# Mutating a minibinder against a Campylobacter plasmid stabilization protein

The starting design is a helical minibinder of 67 residues that lays its first and third helices against a plasmid stabilization system protein from Campylobacter. All structures and binding changes here are computed predictions, not measurements.

Target sequence: MKIVESDKFKKELNNILAFIAKDSVSAKNYFSKSLKDAILCIDNMPYKFRKSTLFNDENIRDFIFKKYVIPYYIDSKNNKILLITIYKNNLVK

Starting binder sequence: QSANLLSPEENARFIRFMKLMIRAQDPEVEPEVEAELEAEFGMSFEEMKKEMRRLLDLMMEKMAQQQ

Structure prediction before any mutation:
């Protein structure tokens, strides 16, 4: 399936990266690369991850990366996965 | 669970908008999707995107209140 990044996801990720870069550009680069690599796991088994806490829909799942949550939508008809947003979840350890 | 962050109508509308946005990524399909969006909701793509942002912000706000 093809992964599609929404405008909201891109904006929120850029805000996170800018915040990290204030401390260390190297840490920002590592976070960005690690996230891109981790997102590829969604394509392999898109229903593996838990149903999203934001929605009541079996086709919307939450991907956890470090302290961040990435809700995504699985559109099997169009063979696409849409990354909806990214946010920090203080309950994730 | 946080399944009640949006009303059922708001939730269904957000999911419908996501389906339309995915289809509109194909330039050959985009005019058809624009027509569907206008006919079904009376909205432009820009208005749809603004409403999606508003609904996401509302969900984030409600989720933070639940802690």
């Amino acid at each position: 399936m093809k992964i599609v990044e929404s405008d909201k996801f891109k904006k929120e990720l850029n805000n996170i990266l800018a915040f990290i870069a204030k401390d260390s550009v190297s840490a920002k680069n590592y976070f960005s690369k690690s996230l891109k690599d981790a997102i590829l796991c969604i394509d392999n088994m898109p229903y593996k991850f838990r149903k999203s806490t934001l929605f009541n829909d079996e086709n919307i799942r939450d991907f956890i990366f470090k302290k961040y949550v990435i809700p995504y939508y699985i559109d099997s008809k169009n063979n696409k996965i849409l990354l909806i947003t990214i946010y920090k979840n203080n309950l994730v350890k | 669970q946080s399944a009640n962050l949006l009303s059922p109508e708001e939730n269904a509308r957000f999911i419908r908008f996501m389906k339309l946005m995915i289809r509109a990524q194909d330039p050959e399909v985009e005019p058809e999707v624009e027509a569907e969006l206008e006919a079904e909701f009376g909205m432009s793509f820009e208005e749809m995107k603004k409403e999606m942002r508003r609904l996401l912000d509302l969900m984030m706000e409600k989720m933070a209140q639940q802690q």

On helix 1, binder F14, I15, M18, M21 and I22 cover a largely hydrophobic surface that includes target F55, I60, Y73, L82 and I84. On helix 3, binder L56 rests against target K8 and I84, while binder M59, M60 and M63 gather around target loop residues L54, F55 and Y87. Binder K49 and D57 form salt bridges with target D7 and K8, respectively.

Each variant is made from and compared with the baseline, the best design so far. Mutations always refer to the binder.

## L56F

Scored L56F. Predicted verdict: a large loss. In helix 3, leucine fits against target K8 and I84, but with phenylalanine the binder has no reliable placement. The larger, rigid ring may not fit the space that leucine fills. The baseline keeps L56.

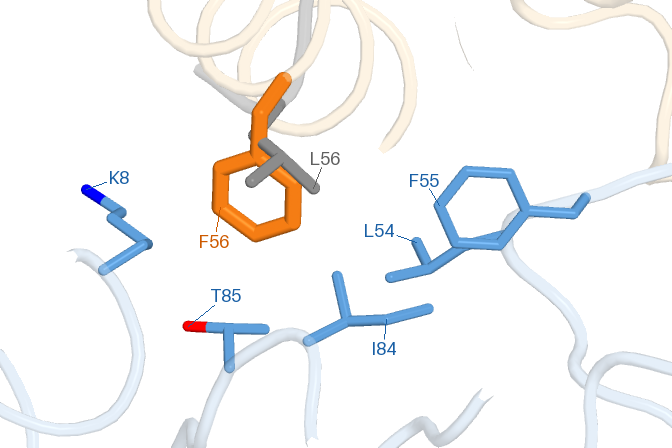
L56F, with the old side chain in gray, the new one in orange, and target K8, L54, F55, I84 and T85 in blue. Throughout, dashed lines are the polar contacts of just the one model drawn; only those that persist from model to model count as bonds in the text.

## S2K

A change is made to the binder: S2K. Predicted binding stays about the same. Serine in the N-terminal loop has no lasting contact, whereas the longer lysine reaches target T53. A contact from a presumably mobile tail seems to add little, and the mutation is not kept.

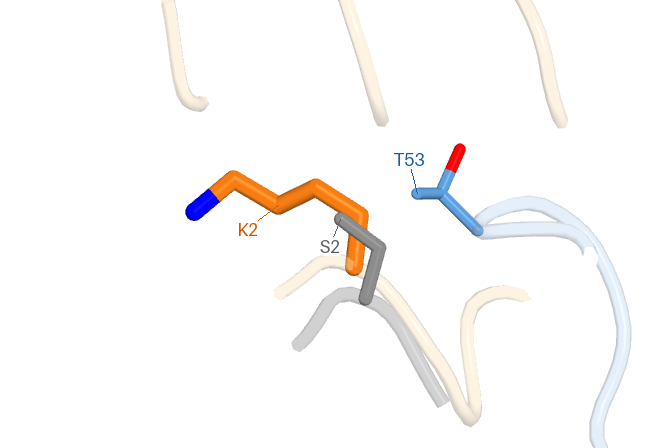
S2K beside target T53.

## M18V

What is modeled here is M18V, and it appears to leave binding essentially unaffected. From helix 1, methionine touches target I60, Y73, L82 and I84. The shorter valine retains only Y73, and binder I22 also loses touch with target N78. The contacts do not explain why this costs so little. M18 stays.

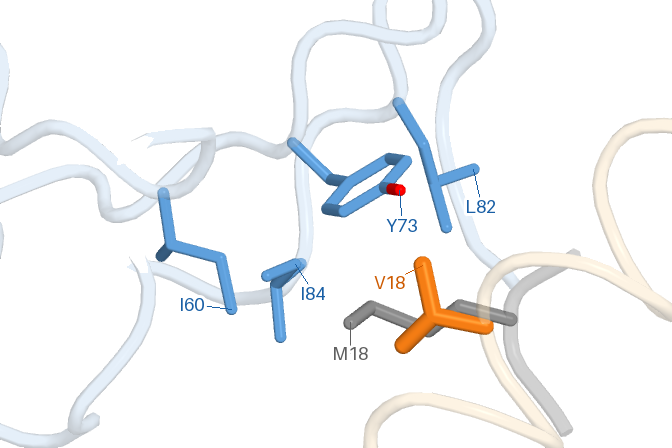
M18V with target I60, Y73, L82 and I84.

## M18I, L56G and Q67I

Scored M18I, L56G and Q67I together. Predicted verdict: a large loss. No dependable complex emerges. Binder Q67 lies in the tail without a steady partner, but M18 and L56 both meet the surface around target I84. Glycine removes the leucine's packing and tends to destabilize helices, making it a plausible cause, though it is not tested alone. None is kept.

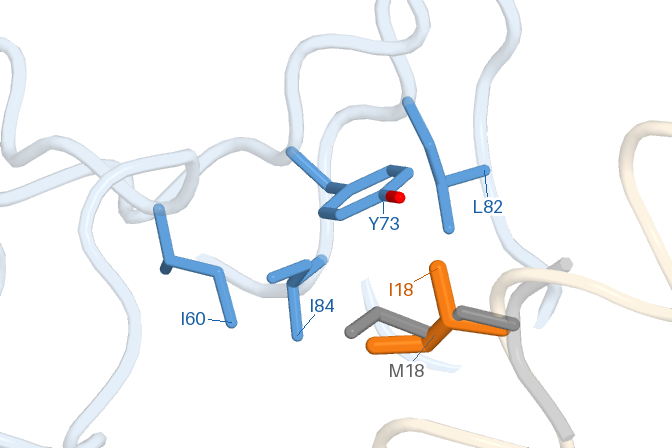
M18I with target I60, Y73, L82 and I84.

## I22R

The binder receives I22R, and the outcome for predicted binding is a steep decline. This helix 1 isoleucine nestles among target Y73, D75, N78, K80 and L82. With arginine, the binding arrangement becomes uncertain. Although target D75 offers an opposite charge, the site probably depends on compact hydrophobic packing. I22 stays.

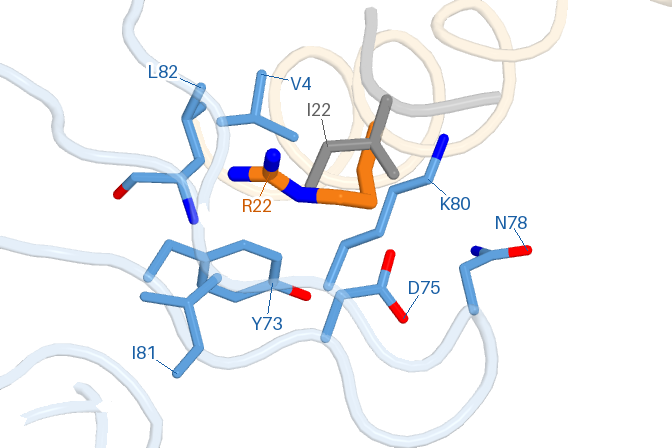
I22R laid onto the baseline's pose, near target Y73, D75, N78, K80 and L82.

## Q1L, I22R and L56D

Modeled next are Q1L, I22R and L56D, which appear to impair binding severely. The binder cannot be placed with confidence. Its terminal Q1 has no steady contact to lose, but the other mutations put charges at hydrophobic contact positions in both binding helices. I22R is damaging enough alone, so the cost of L56D is unknown. The baseline stands.

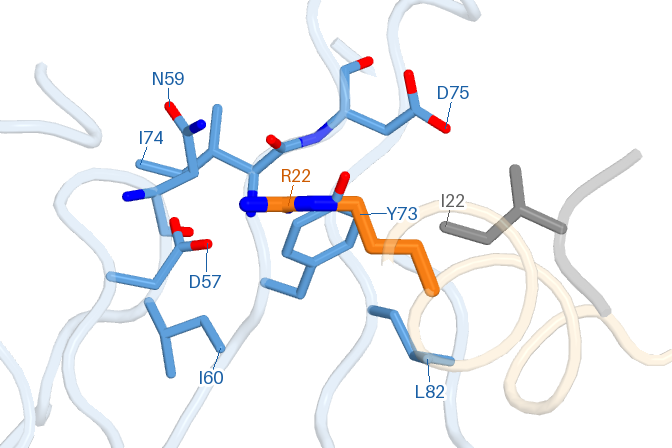
I22R laid onto the baseline's pose, near target D57, I60, Y73, D75 and L82.

## I22M

Scored I22M. Predicted verdict: a large loss. Methionine preserves hydrophobicity at the site between target Y73 and L82, yet gives no convincing bound arrangement. Together with the arginine result, this suggests that isoleucine's short, branched shape matters, and the baseline retains it.

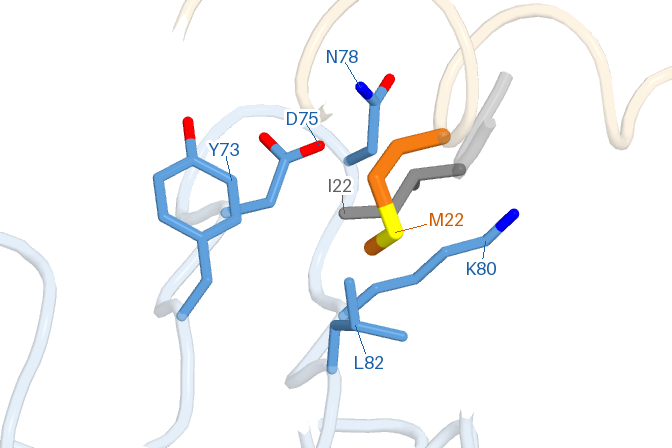
I22M among target Y73, D75, N78, K80 and L82.

## M21L

A change is made in helix 1: M21L. The outcome for predicted binding is an improvement. Both side chains lie against target L82, so no new partner accounts for the gain. Leucine favors helices and has less flexibility to lose on binding, which may help. M21L enters the baseline.

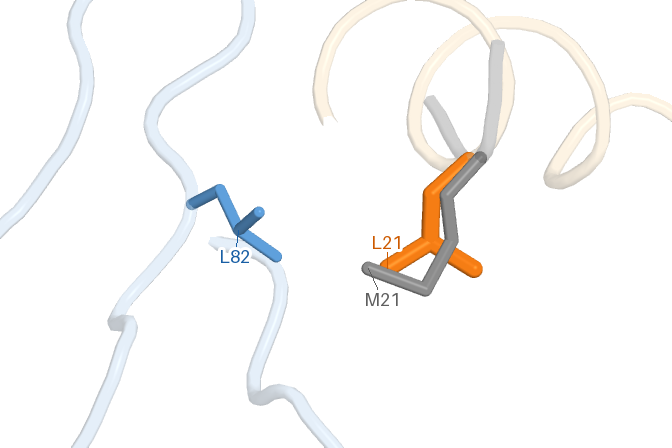
M21L beside target L82.

## L20F

The modeled mutation is L20F, and it appears to make little difference to binding. Neither residue at this helix 1 position holds a contact with the target, so the added ring presumably has nothing to engage. It is not carried forward.

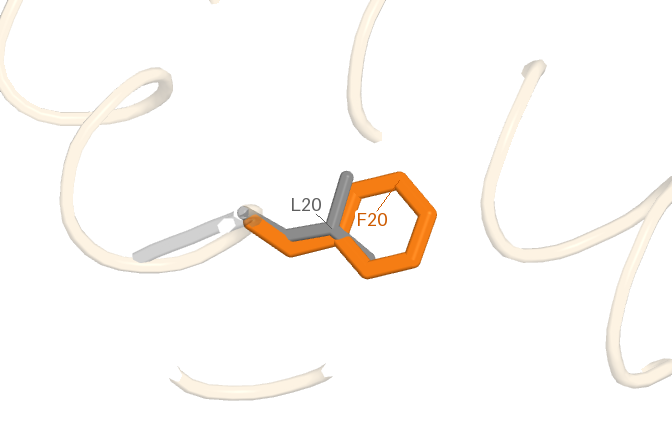
L20F, with no target residue close enough to be drawn.

## M60Y

Scored M60Y. Predicted verdict: a large loss. In helix 3, methionine spans target L54 and Y87, while tyrosine touches only Y87. A flexible chain can probably bend to meet both where a flat ring cannot. The baseline keeps M60.

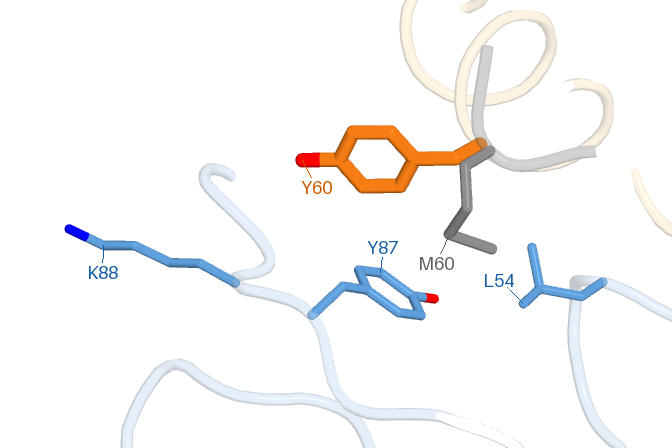
M60Y with target L54, Y87 and K88.

## S2Q, I22Y and K49Q

The binder takes S2Q, I22Y and K49Q, and predicted binding declines sharply. No clear docking arrangement remains. In the baseline, S2 only grazes the target around S52 and F55. Tyrosine may crowd the site that binder I22 occupies, and neutral glutamine cannot reproduce the salt bridge from binder K49 to target D7. These effects cannot be separated, and all are dropped.

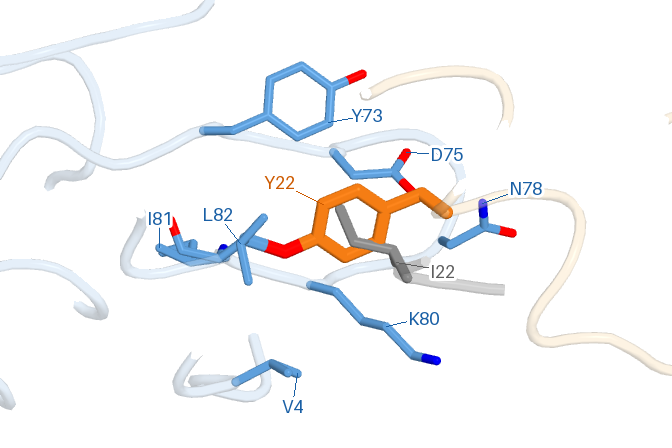
I22Y with target V4, Y73, D75, K80 and L82.

## N4Y, I15R and I22Y

Modeled together, N4Y, I15R and I22Y appear to weaken binding greatly. The binder's placement is again unresolved. Beforehand, its loop residue N4 brushes target N56, and its I15 sits against target D57 and I60. Sharing I22Y with the previous variant makes that mutation a suspect, but neither variant isolates it. The baseline is unchanged.

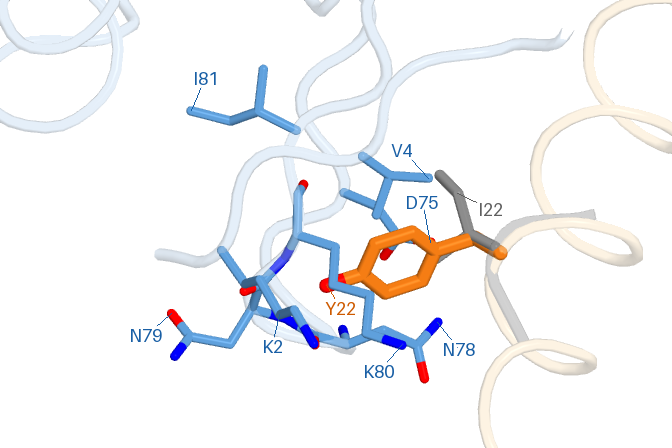
I22Y laid onto the baseline's pose, near target K2, V4, D75, N78 and K80.

## D26T

Scored D26T. Predicted verdict: a large loss. Binder D26 has no steady target partner, yet threonine leaves no trustworthy complex, so the contacts offer no explanation. The aspartate may shape the loop after helix 1, or its charge may suit nearby target K80. D26 stays.

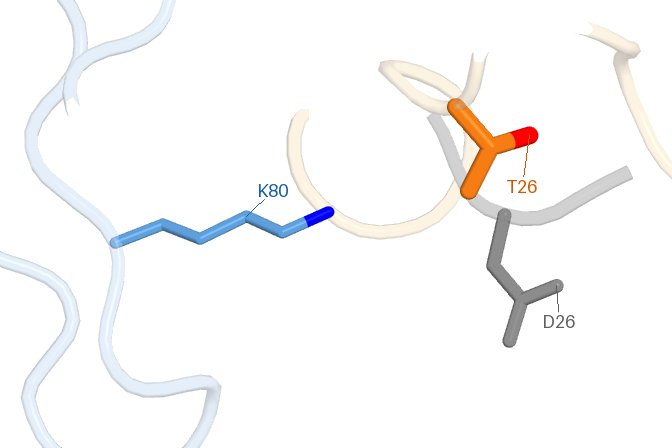
D26T laid onto the baseline's pose, with target K80.

## R23T

A change is made to the binder: R23T. The computed outcome is a steep decline in binding. Arginine only skims target N78, which hardly explains why the variant finds no settled position. Threonine is β-branched and less suited to helices, so it may disturb helix 1 beside binder I22. R23 is retained.

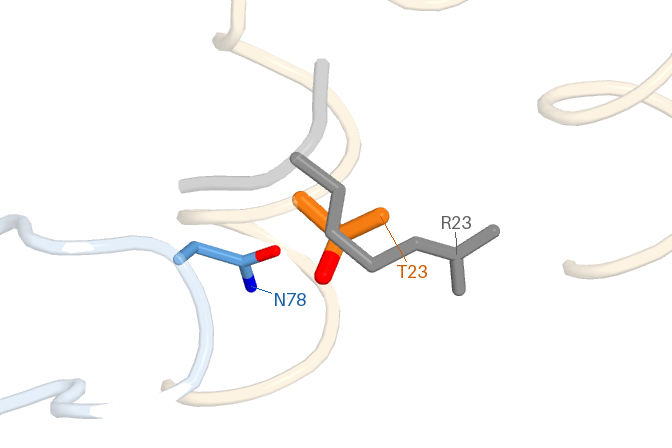
R23T beside target N78.

## R53D

What is modeled in this case is R53D, and it appears to enhance binding. The helix 3 arginine has no steady contact, while aspartate makes glancing contact with target K8 and K11. Swapping positive for negative charge near these lysines probably improves the electrostatics even without a salt bridge. R53D joins M21L in the baseline.

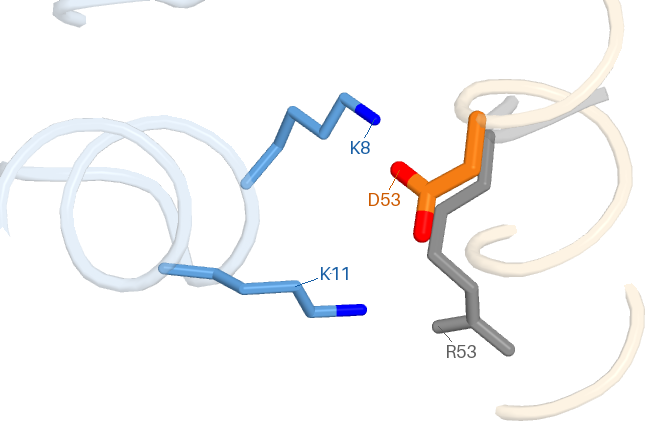
R53D with target K8 and K11.

## M18V, L21A and F41M

Scored M18V, L21A and F41M. Predicted verdict: a large loss. Valine keeps target Y73 and I84 but loses I60 and L82, and alanine gives up leucine's now faint contact with target L82. Binder position 41, in helix 2, has no steady target contact either way.

Elsewhere, binder L5, F14 and I22 lose target L54, I84 and D75, respectively. New contacts, including a salt bridge from binder D26 to target K80, do not compensate. M18V alone is neutral in the starting design, so the other mutations or the combined loss of bulk may be responsible. None is kept.

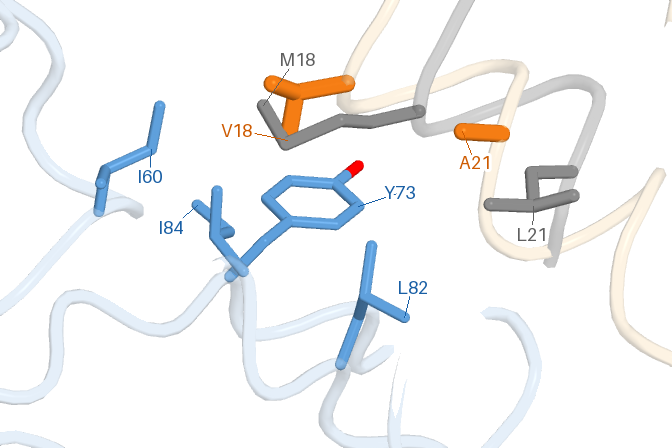
M18V and L21A with target I60, Y73, L82 and I84.

## M63Y

The binder receives M63Y, with essentially no change in predicted binding. Near the end of helix 3, methionine contacts target L54 and Y87, whereas tyrosine contacts target T53 and L54. This looks like an even trade, and the baseline keeps M63.

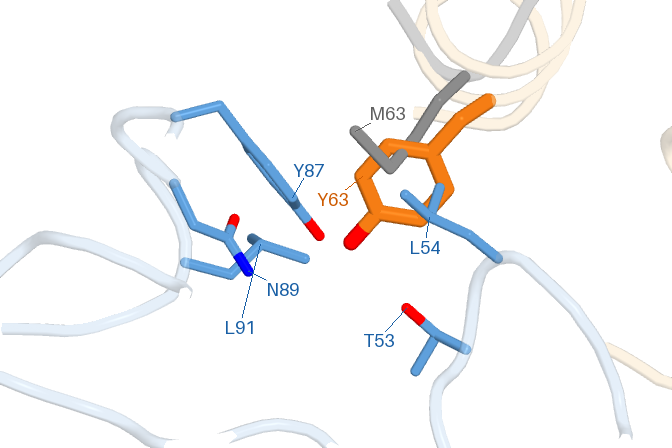
M63Y with target T53, L54, Y87, N89 and L91.

## Q25K, D53L and M59L

The modeled set is Q25K, D53L and M59L, and it appears to impair binding severely. At the end of helix 1, lysine preserves glutamine's contact with target V4 and adds a salt bridge to target D7, but also approaches the like charge of target K10. Binder L53 lies against target K8 without aspartate's complementary charge, while binder L59 keeps methionine's partners, target L54 and F55.

Binder I15 gains target I60, but binder L5 and I22 lose target L54 and N78, respectively. Poorer charge matching is a plausible cause, although no single mutation can be blamed. The set is dropped.

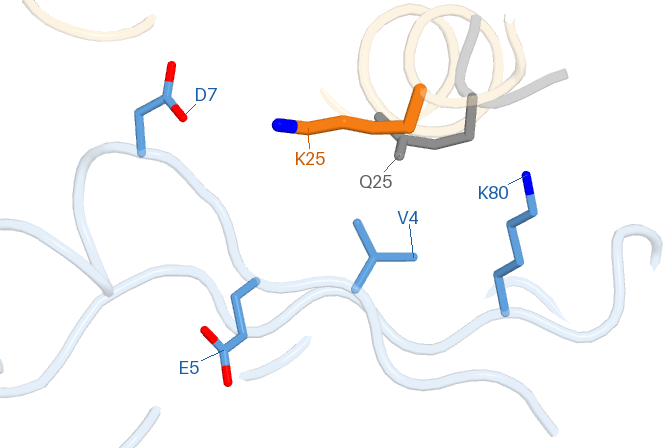
Q25K with target V4, E5, D7 and K80.

## N11K, Q25D and M63Y

Scored N11K, Q25D and M63Y. Predicted verdict: a gain. In helix 1, N11 only brushes target F55 and N56. Lysine hydrogen-bonds to their backbones and forms a salt bridge with target D57. Binder D25 keeps the contact with target V4 and adds salt bridges to target K2 and K80, while binder Y63 again trades target Y87 for T53. Binder I22 gains a backbone hydrogen bond to target K80, and binder I15 loses target D57.

Since M63Y alone is neutral, the new charge pairs are the likelier source of the gain, though their individual shares are unknown. All three mutations are carried forward.

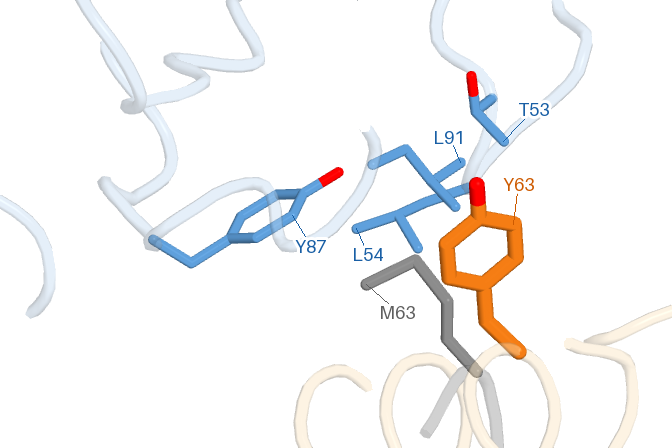
M63Y with target T53, L54, Y87 and L91.

## The resulting design

The best design overall carries N11K, M21L, Q25D, R53D and M63Y. It is predicted to bind far better than the starting design, with a confidently modeled interface.

Final binder sequence: QSANLLSPEEKARFIRFMKLLIRADDPEVEPEVEAELEAEFGMSFEEMKKEMDRLLDLMMEKYAQQQ

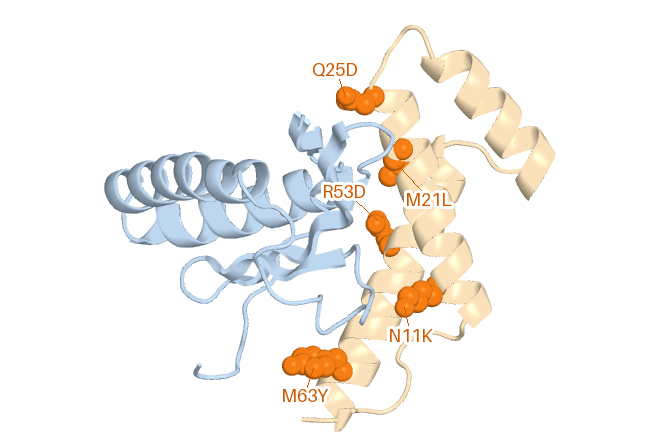
The whole final complex, with the target in pale blue, the binder in pale orange and side chains that differ from the start as orange spheres.

## What this target wants from a binder

The predictions favor a hydrophobic face spread over two helices. Binder F14, M18 and I22 cover target F55, I60, Y73, L82 and I84, while binder L56, M59 and M60 meet target L54, F55, I84 and Y87. Shape appears to matter: among the residues tried, isoleucine is preferred at 22, leucine at 21 and 56, and flexible methionine at 60. As single mutations, valine at 18 and tyrosine at 63 are tolerated.

Around that face, the predictions favor complementary charges. Binder D53 suits the neighborhood of target K8 and K11, and binder K49 retains its pairing with target D7. Binder K11 facing target D57 and binder D25 facing target K2 and K80 are supported as part of a combination.

The predictions argue against longer or bulkier side chains at binder position 22 and aromatic rings at 56 or 60. They also disfavor threonine in place of binder R23 or D26, even though those residues have little direct contact with the target.